Side-chain replacements in a minibinder against a TetR/AcrR family regulator

The starting design was an 88-residue helical minibinder against a TetR/AcrR family transcriptional regulator from Lactobacillales. Its fourth helix lay across target helices and a neighbouring loop, with its second and third helices supplying further contacts. All structures and effects described here are computed predictions, untested by experiment.

Target sequence: MTKNRRRGDNLETTIYNVALNILERDGYDKTTFAQIAREAKTSRSVLYRRWDTIFELVHDAITHQNMQPNWETVAIDTGSLRGDLIALGEFFQSHGSHMNDEFIHAAVTEFSLGSPTARRIMMQAYRSDLALVNGFVSHAIQRDELQHTPSERVRLLLFEILRYHGILIREPVSQDVVAIVDEIILPAFLAGGRDVK

Starting binder sequence: MELNEEGFKELLKRLKFAKKYFKSKNSPLYDLIKDVDEEYAREMFDAFKYVRTNPNASEMELFIAVQVFGGLLSIIKQAEKEYKEEKQ

Predicted structure:
């Protein structure tokens, strides 16, 4: 008889939904492994095996809260650097709007305290941001839209602007991604992001 | 490409070629892959394998994995294309 491994995946989804409910209902300080285990009808040991900290669990739960998309249609290749940057910014912004205020507060606190888990998650996001945009840069160079690879600081700028407004400013109205790209990001990319001595 | 250990070994071989080729040409594309080591390539490959084989992968996981791995492959393929055209 095959072991019930598919229920392991369903358990993870249950854990995520429970964590998000507690977060919304009771706030981050009340979102604990003990409470999640109780409400998800599982053990603390199951949770500790998967996540080192409650922050990591909540981060993963927020990342997983969306429905399963058609993965064949999510690739971005619009034929221009401008179009690619706009499509990326719009995707990032629309998925960032689901962040809970309590979790944003917790994330800022964890980073300011030097949490190893928060630093690891941010460094992974940093590498992911670069990797996301590097394909667009490659295509732009191949199309002669760019003559040089922009610096890392230039390549990261779109994500930094969107994170600043999404996390710290908490502006609920959409930021104008088109304006951000046209006024700031694309000019910086085209200038080549030259490093000064 | 196969989503197994043989596919990963082939990816590493192709990545090493692309780095060497772009470096030898002073290509701006070198900067996009020069820091992708075996560990990071493994992370990209495994994330792509996960989203291709897991129907419960989230839209964010799928987007990131597809864009990241697809971008890497596009850069590698560009090196291979340029090399072939140079040898004709």
């Amino acid at each position: 008889m095959t072991k019930n491994r598919r229920r392991g995946d369903n358990l993870e989804t249950t854990i995520y939904n429970v964590a998000l409910n507690i977060l919304e209902r009771d706030g981050y300080d009340k979102t604990t492994f003990a409470q999640i285990a109780r409400e998800a009808k599982t053990s603390r040991s199951v949770l500790y095996r998967r996540w080192d900290t409650i922050f990591e669990l909540v981060h993963d739960a927020i990342t997983h809260q969306n429905m399963q998309p058609n993965w064949e249609t999510v690739a971005i290749d619009t034929g221009s650097l401008r179009g690619d940057l706009i499509a990326l910014g719009e995707f990032f912004q629309s998925h960032g709007s689901h962040m809970n205020d309590e979790f944003i507060h917790a994330a800022v606190t964890e980073f300011s305290l030097g949490s190893p888990t928060a630093r690891r998650i941010m460094m992974q996001a940093y590498r992911s941001d670069l990797a996301l945009v590097n394909g667009f840069v490659s295509h732009a160079i191949q199309r002669d839209e760019l003559q040089h690879t922009p610096s890392e600081r230039v390549r990261l700028l779109l994500f930094e602007i969107l994170r600043y407004h999404g996390i710290l400013i908490r502006e609920p109205v959409s930021q104008d991604v088109v304006a951000i790209v046209d006024e700031i990001i694309l000019p910086a990319f085209l200038a080549g992001g030259r490093d000064v001595k | 490409m196969e989503l197994n250990e043989e596919g990963f070994k082939e990816l590493l071989k192709r990545l090493k070629f692309a780095k060497k080729y772009f470096k030898s040409k002073n290509s701006p594309l070198y900067d996009l892959i020069k820091d992708v080591d075996e560990e990071y390539a493994r992370e990209m490959f495994d994330a792509f394998k996960y989203v291709r084989t897991n129907p419960n992968a989230s839209e964010m996981e799928l987007f990131i994995a597809v864009q990241v791995f697809g971008g890497l492959l596009s850069i590698i393929k560009q090196a291979e294309k340029e090399y072939k055209e140079e040898k004709q």

The first mutant, Glu59Ser in the binder's fourth helix, ranked lower than the start and was dropped. Glutamate had rested against target Pro69, Phe91 and His95, hydrogen-bonding to the histidine. Serine kept Pro69 and made a backbone hydrogen bond with target Met67, but was probably too short to reach the aromatic rings.

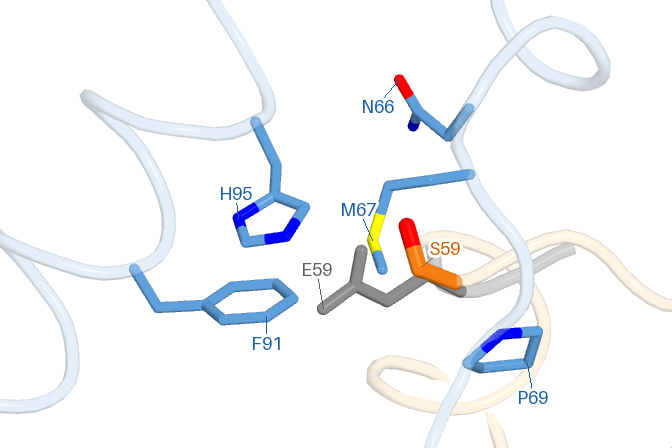
Glu59Ser near target Met67, Pro69, Phe91 and His95, with the old side chain gray, the new one orange and target residues blue. Dashes in these pictures mark polar contacts in a single prediction; the text counts only contacts that most of the models share.

Phe63Tyr, a turn along that helix, was predicted to weaken binding and was discarded. Phenylalanine sat among target Ile76, Leu88, Phe91 and Leu132. Tyrosine kept these neighbours and added Val74, but burying its hydroxyl in such greasy surroundings was probably costly.

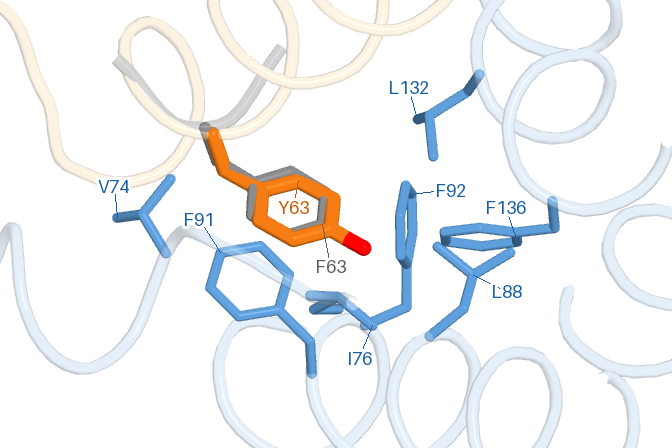
Phe63Tyr among target Val74, Ile76, Leu88, Phe91 and Leu132.

Pairing Tyr40Glu in the third helix with Leu62Val in the fourth left the ranking about the same, so neither was kept. Tyrosine had leaned on target Arg127 and hydrogen-bonded to its backbone, whereas glutamate only grazed it. Valine retained leucine's contact with target Pro69 but lost Trp71. These changes may have mattered little or offset each other.

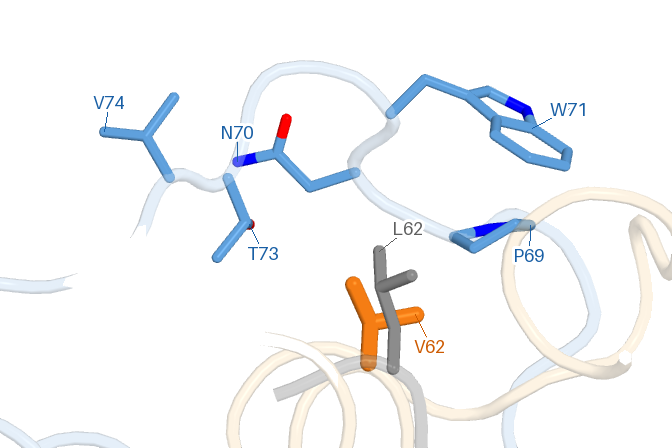
Leu62Val beside target Pro69 and Trp71.

A mutant combining Leu29Tyr in the second helix with Gly70Arg in the fourth ranked higher and became the best design so far. Tyrosine preserved leucine's packing against target Ser138 and Ile141 and extended to Gln142, hydrogen-bonding to its backbone. Arginine reached target Ala75, where glycine had no lasting contact. Nearby, binder Gln78 gained a hydrogen bond to Gln142, and binder Val66 left Ala75. Either replacement, or both, could account for the gain.

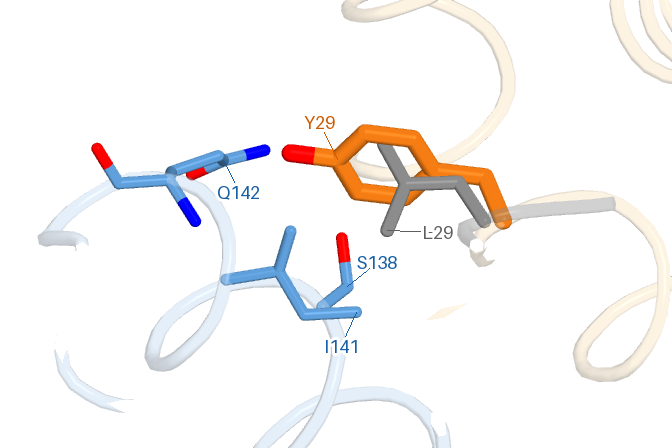
Leu29Tyr with target Ser138, Ile141 and Gln142.

On this new background, Gln67Ala in the fourth helix was predicted to be harmful and was set aside. Glutamine had hydrogen-bonded to the backbone of target Ile76 and lain against Ile76, Leu132 and Phe136. Alanine hardly reached this patch, and its methyl group probably left the loop backbone without a polar partner.

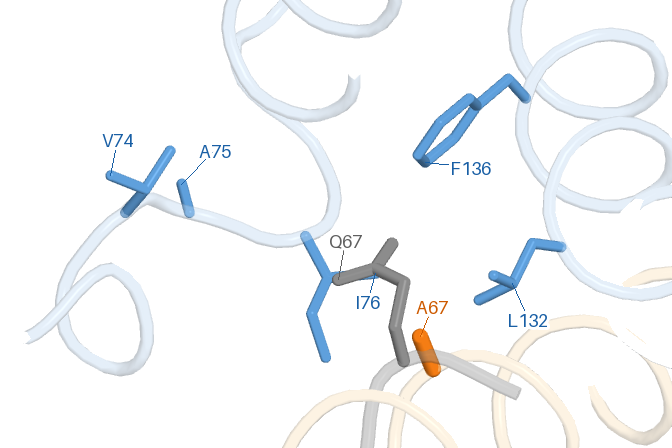
Gln67Ala near target Ile76, Leu132 and Phe136.

Leu62Thr was predicted to strengthen binding and joined the best design so far. Leucine and the smaller, more polar threonine both touched target Trp71, so the contacts do not explain the improvement.

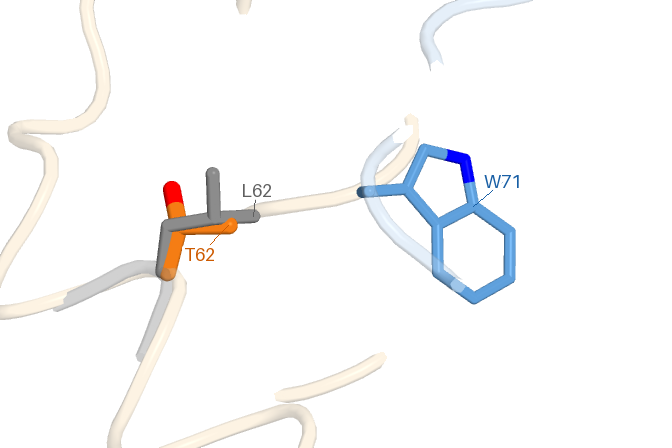
Leu62Thr beside target Trp71, with the old binder overlaid on the new pose.

With Leu32Phe in the second helix, the design ranked far lower, and leucine stayed. It had nestled among target Asn134, Val137, Ser138 and Thr149, with a backbone hydrogen bond to Asn134. Phenylalanine lost that bond and Ser138 while reaching Ile141 and Arg155, and binder Pro28 came away from target His148. The bulky ring probably unseated this helix, at a cost that new contacts from binder Glu61 and Thr62 did not repay.

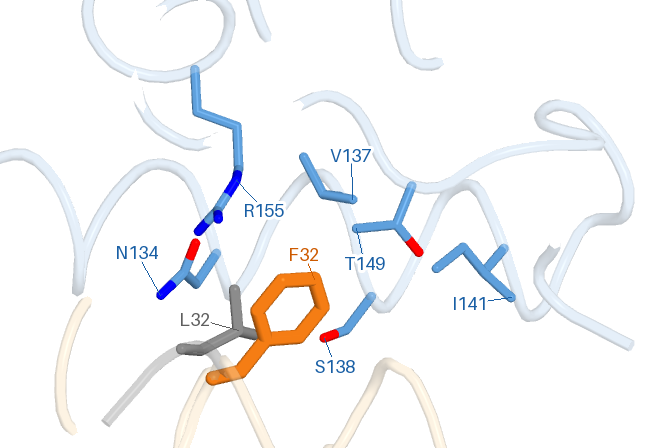
Leu32Phe among target Asn134, Val137, Ser138, Ile141, Thr149 and Arg155.

Arg70Leu ranked lower than the best design so far and was dropped. Both side chains only brushed target Ala75 in this comparison, which explains little. Binder Asp35 now lay near the similarly charged target Glu152, so a less favorable charge balance may have contributed.

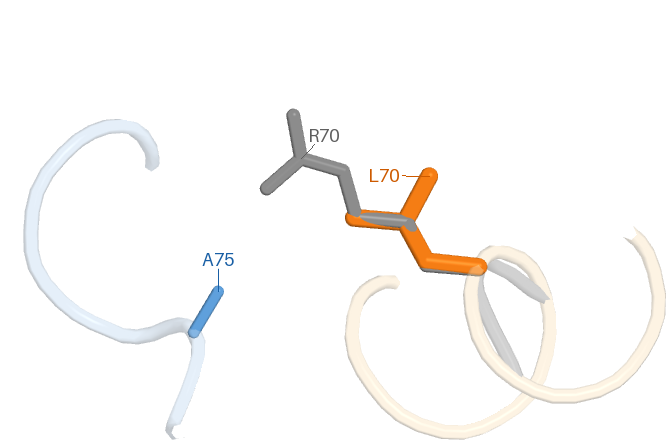
Arg70Leu near target Ala75, with the old binder overlaid on the new pose.

Together, Glu43Lys in the third helix and Gln78Phe in the fourth were predicted to weaken binding, and neither was retained. Glutamate had only a marginal contact with target Arg127 here, and lysine had no steady partner. Phenylalanine still lay against target Gln142 but could not make glutamine's hydrogen bond, while binder Asp31 lost target Thr149. The missing bond is a plausible cause, though this mutant alone could not separate the replacements.

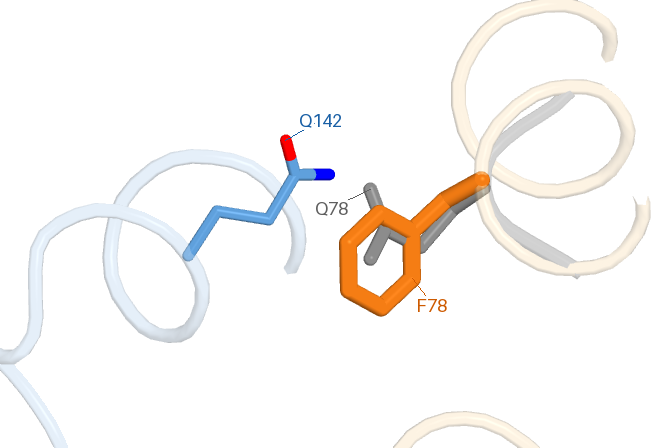
Gln78Phe beside target Gln142, with the old binder overlaid on the new pose.

Glu59Leu was predicted to be harmless but offered no advantage, so glutamate remained. Leucine gave up the hydrogen bond to target His95 while packing against Met67, Pro69, Phe91 and His95. Taken with the serine result, this suggests that reach and packing matter more here than that particular bond.

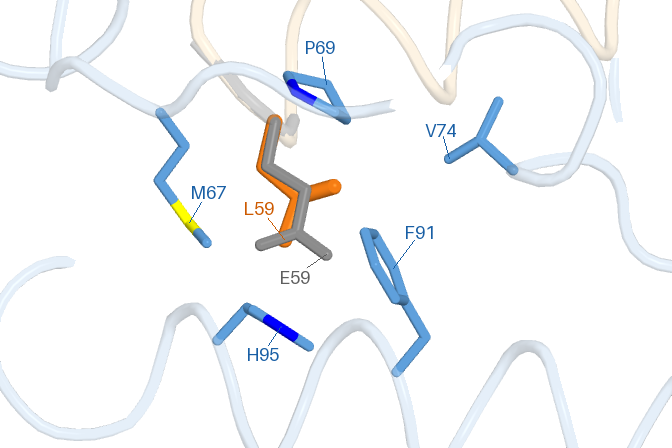
Glu59Leu near target Met67, Pro69, Phe91 and His95, with the old binder overlaid on the new pose.

Gln67Asn ranked higher and was carried into the best design so far. Shorter by one methylene, asparagine relinquished target Leu132 and Phe136 but hydrogen-bonded to the backbone of Val74 as well as Ile76. Binder Leu32, Thr62 and Val66 also picked up target Arg155, Pro69 and Ala75, respectively. Since alanine had ranked lower, the benefit probably came from a better-placed amide rather than from smaller size alone.

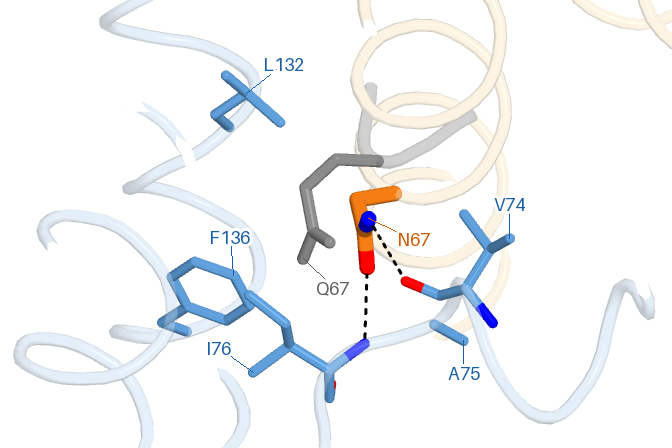
Gln67Asn with target Val74, Ala75, Ile76, Leu132 and Phe136.

Glu43Lys alone made little difference to the ranking and was not adopted. In the current design glutamate formed a salt bridge with target Arg127, while lysine found no lasting contact. The bridge therefore seemed dispensable, pointing to Gln78Phe as the likelier problem in the earlier pair, although the background had changed.

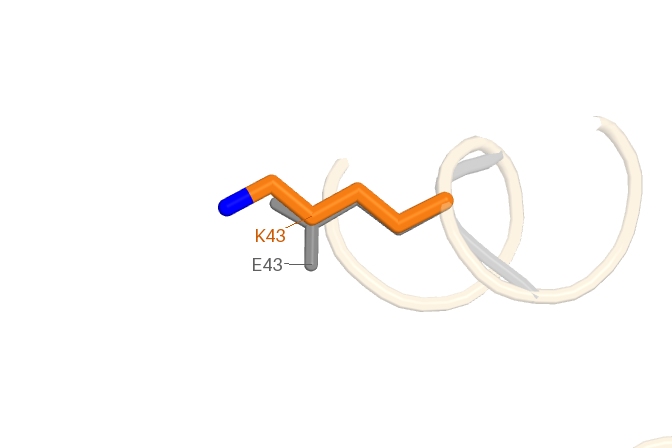
Glu43Lys, with the old binder overlaid on the new pose and no target residue near enough to show.

Arg52Ala, in the third helix, ranked about level with the best design so far, which kept its arginine. Alanine lost the contact with target Trp71, suggesting that this contact contributed little.

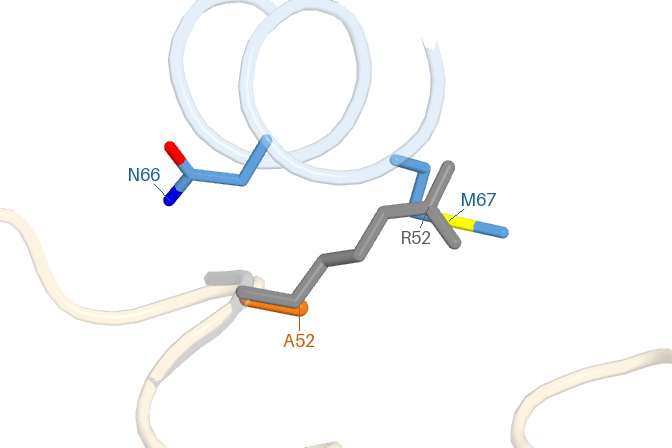
Arg52Ala with target Asn66 and Met67, the old binder overlaid on the new pose.

The combination of Tyr40Glu with Val68Tyr in the fourth helix was predicted to be very harmful and was rejected. Glutamate lost tyrosine's hold on target Arg127. Valine had fitted against target Ala131 and Leu132, whereas tyrosine touched only Ala131. Because Tyr40Glu had been tolerated in another pairing, crowding by the large ring at position 68 is the likelier explanation, but neither replacement was tried alone.

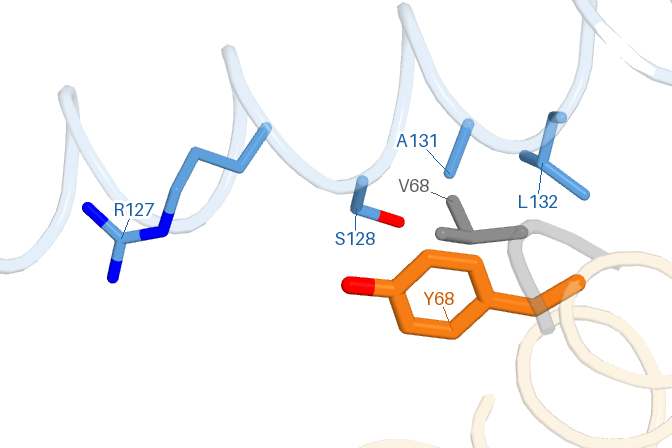
Val68Tyr near target Arg127, Ser128, Ala131 and Leu132.

Tyr29Phe left predicted binding essentially unchanged, and tyrosine stayed. The ring still covered target Ser138, Ile141 and Gln142 without the hydrogen bond to the Gln142 backbone, so the hydroxyl appeared optional.

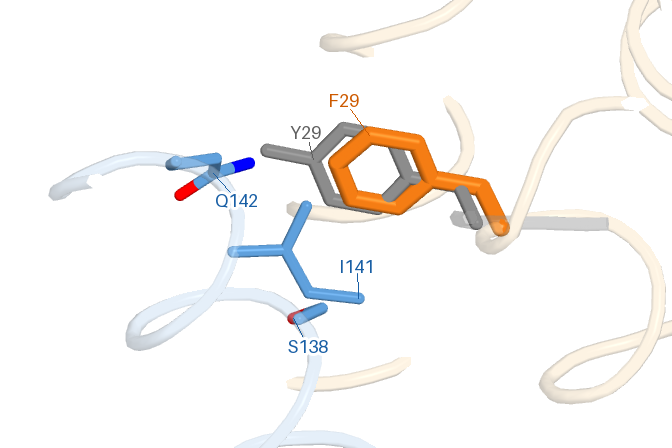
Tyr29Phe beside target Ser138, Ile141 and Gln142.

Val66Ile, in the fourth helix, was predicted to be harmless but was not carried forward. Isoleucine kept valine's contacts with target Val74 and Ala75 and lost Trp71, so the extra carbon apparently bought nothing.

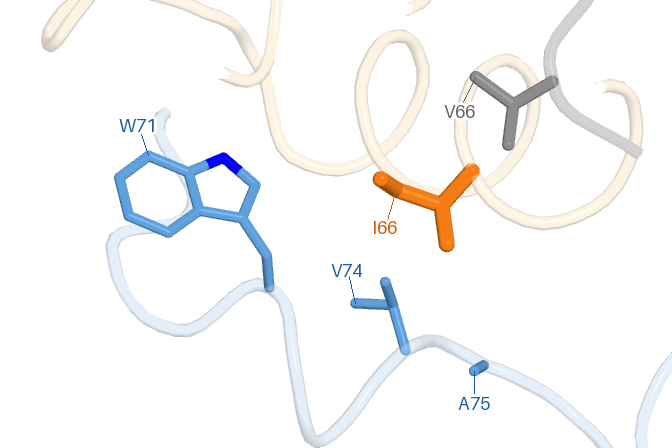
Val66Ile alongside target Trp71, Val74 and Ala75.

Tyr29His ranked about the same, leaving the best design so far in place. Histidine lost target Gln142 but stayed against Ser138 and Ile141 and hydrogen-bonded to Ser138. Rings of quite different polarity thus seemed to suit this surface.

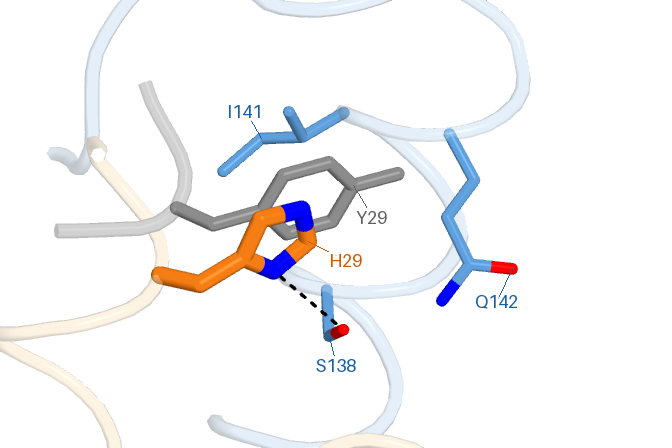
Tyr29His with target Ser138, Ile141 and Gln142.

The best design overall carried Leu29Tyr, Leu62Thr, Gln67Asn and Gly70Arg. It ranked far higher than the start, and its interface was predicted with confidence.

Final binder sequence: MELNEEGFKELLKRLKFAKKYFKSKNSPYYDLIKDVDEEYAREMFDAFKYVRTNPNASEMETFIAVNVFRGLLSIIKQAEKEYKEEKQ

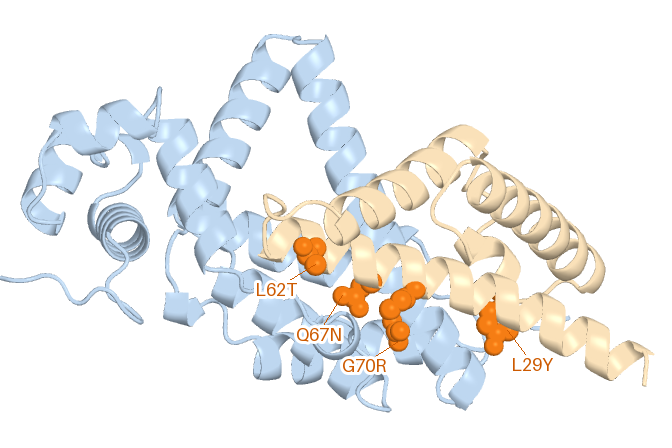
The final complex, with the target pale blue, the binder pale orange and side chains that differ from the start as orange spheres.

Against this target, the predictions favor closely fitted hydrophobic side chains alongside well-placed polar groups. On the binder's fourth helix, that means phenylalanine at 63 in the pocket around target Leu88 and Phe91, asparagine at 67 against the backbone of target Val74 and Ile76, and probably a compact valine at 68. They also prefer threonine to leucine at 62, arginine to leucine at 70, a side chain with the reach of glutamate or leucine at 59, and probably a hydrogen-bonding partner for target Gln142 at 78. On the second helix, they favor leucine at 32 and accept tyrosine, phenylalanine or histidine at 29, while third-helix positions 43 and 52 appear forgiving. The changes predicted to be worth avoiding are a short side chain at 59, a hydroxyl on the ring at 63, loss of the amide at 67 and, above all, a bulky ring at 32 and probably at 68.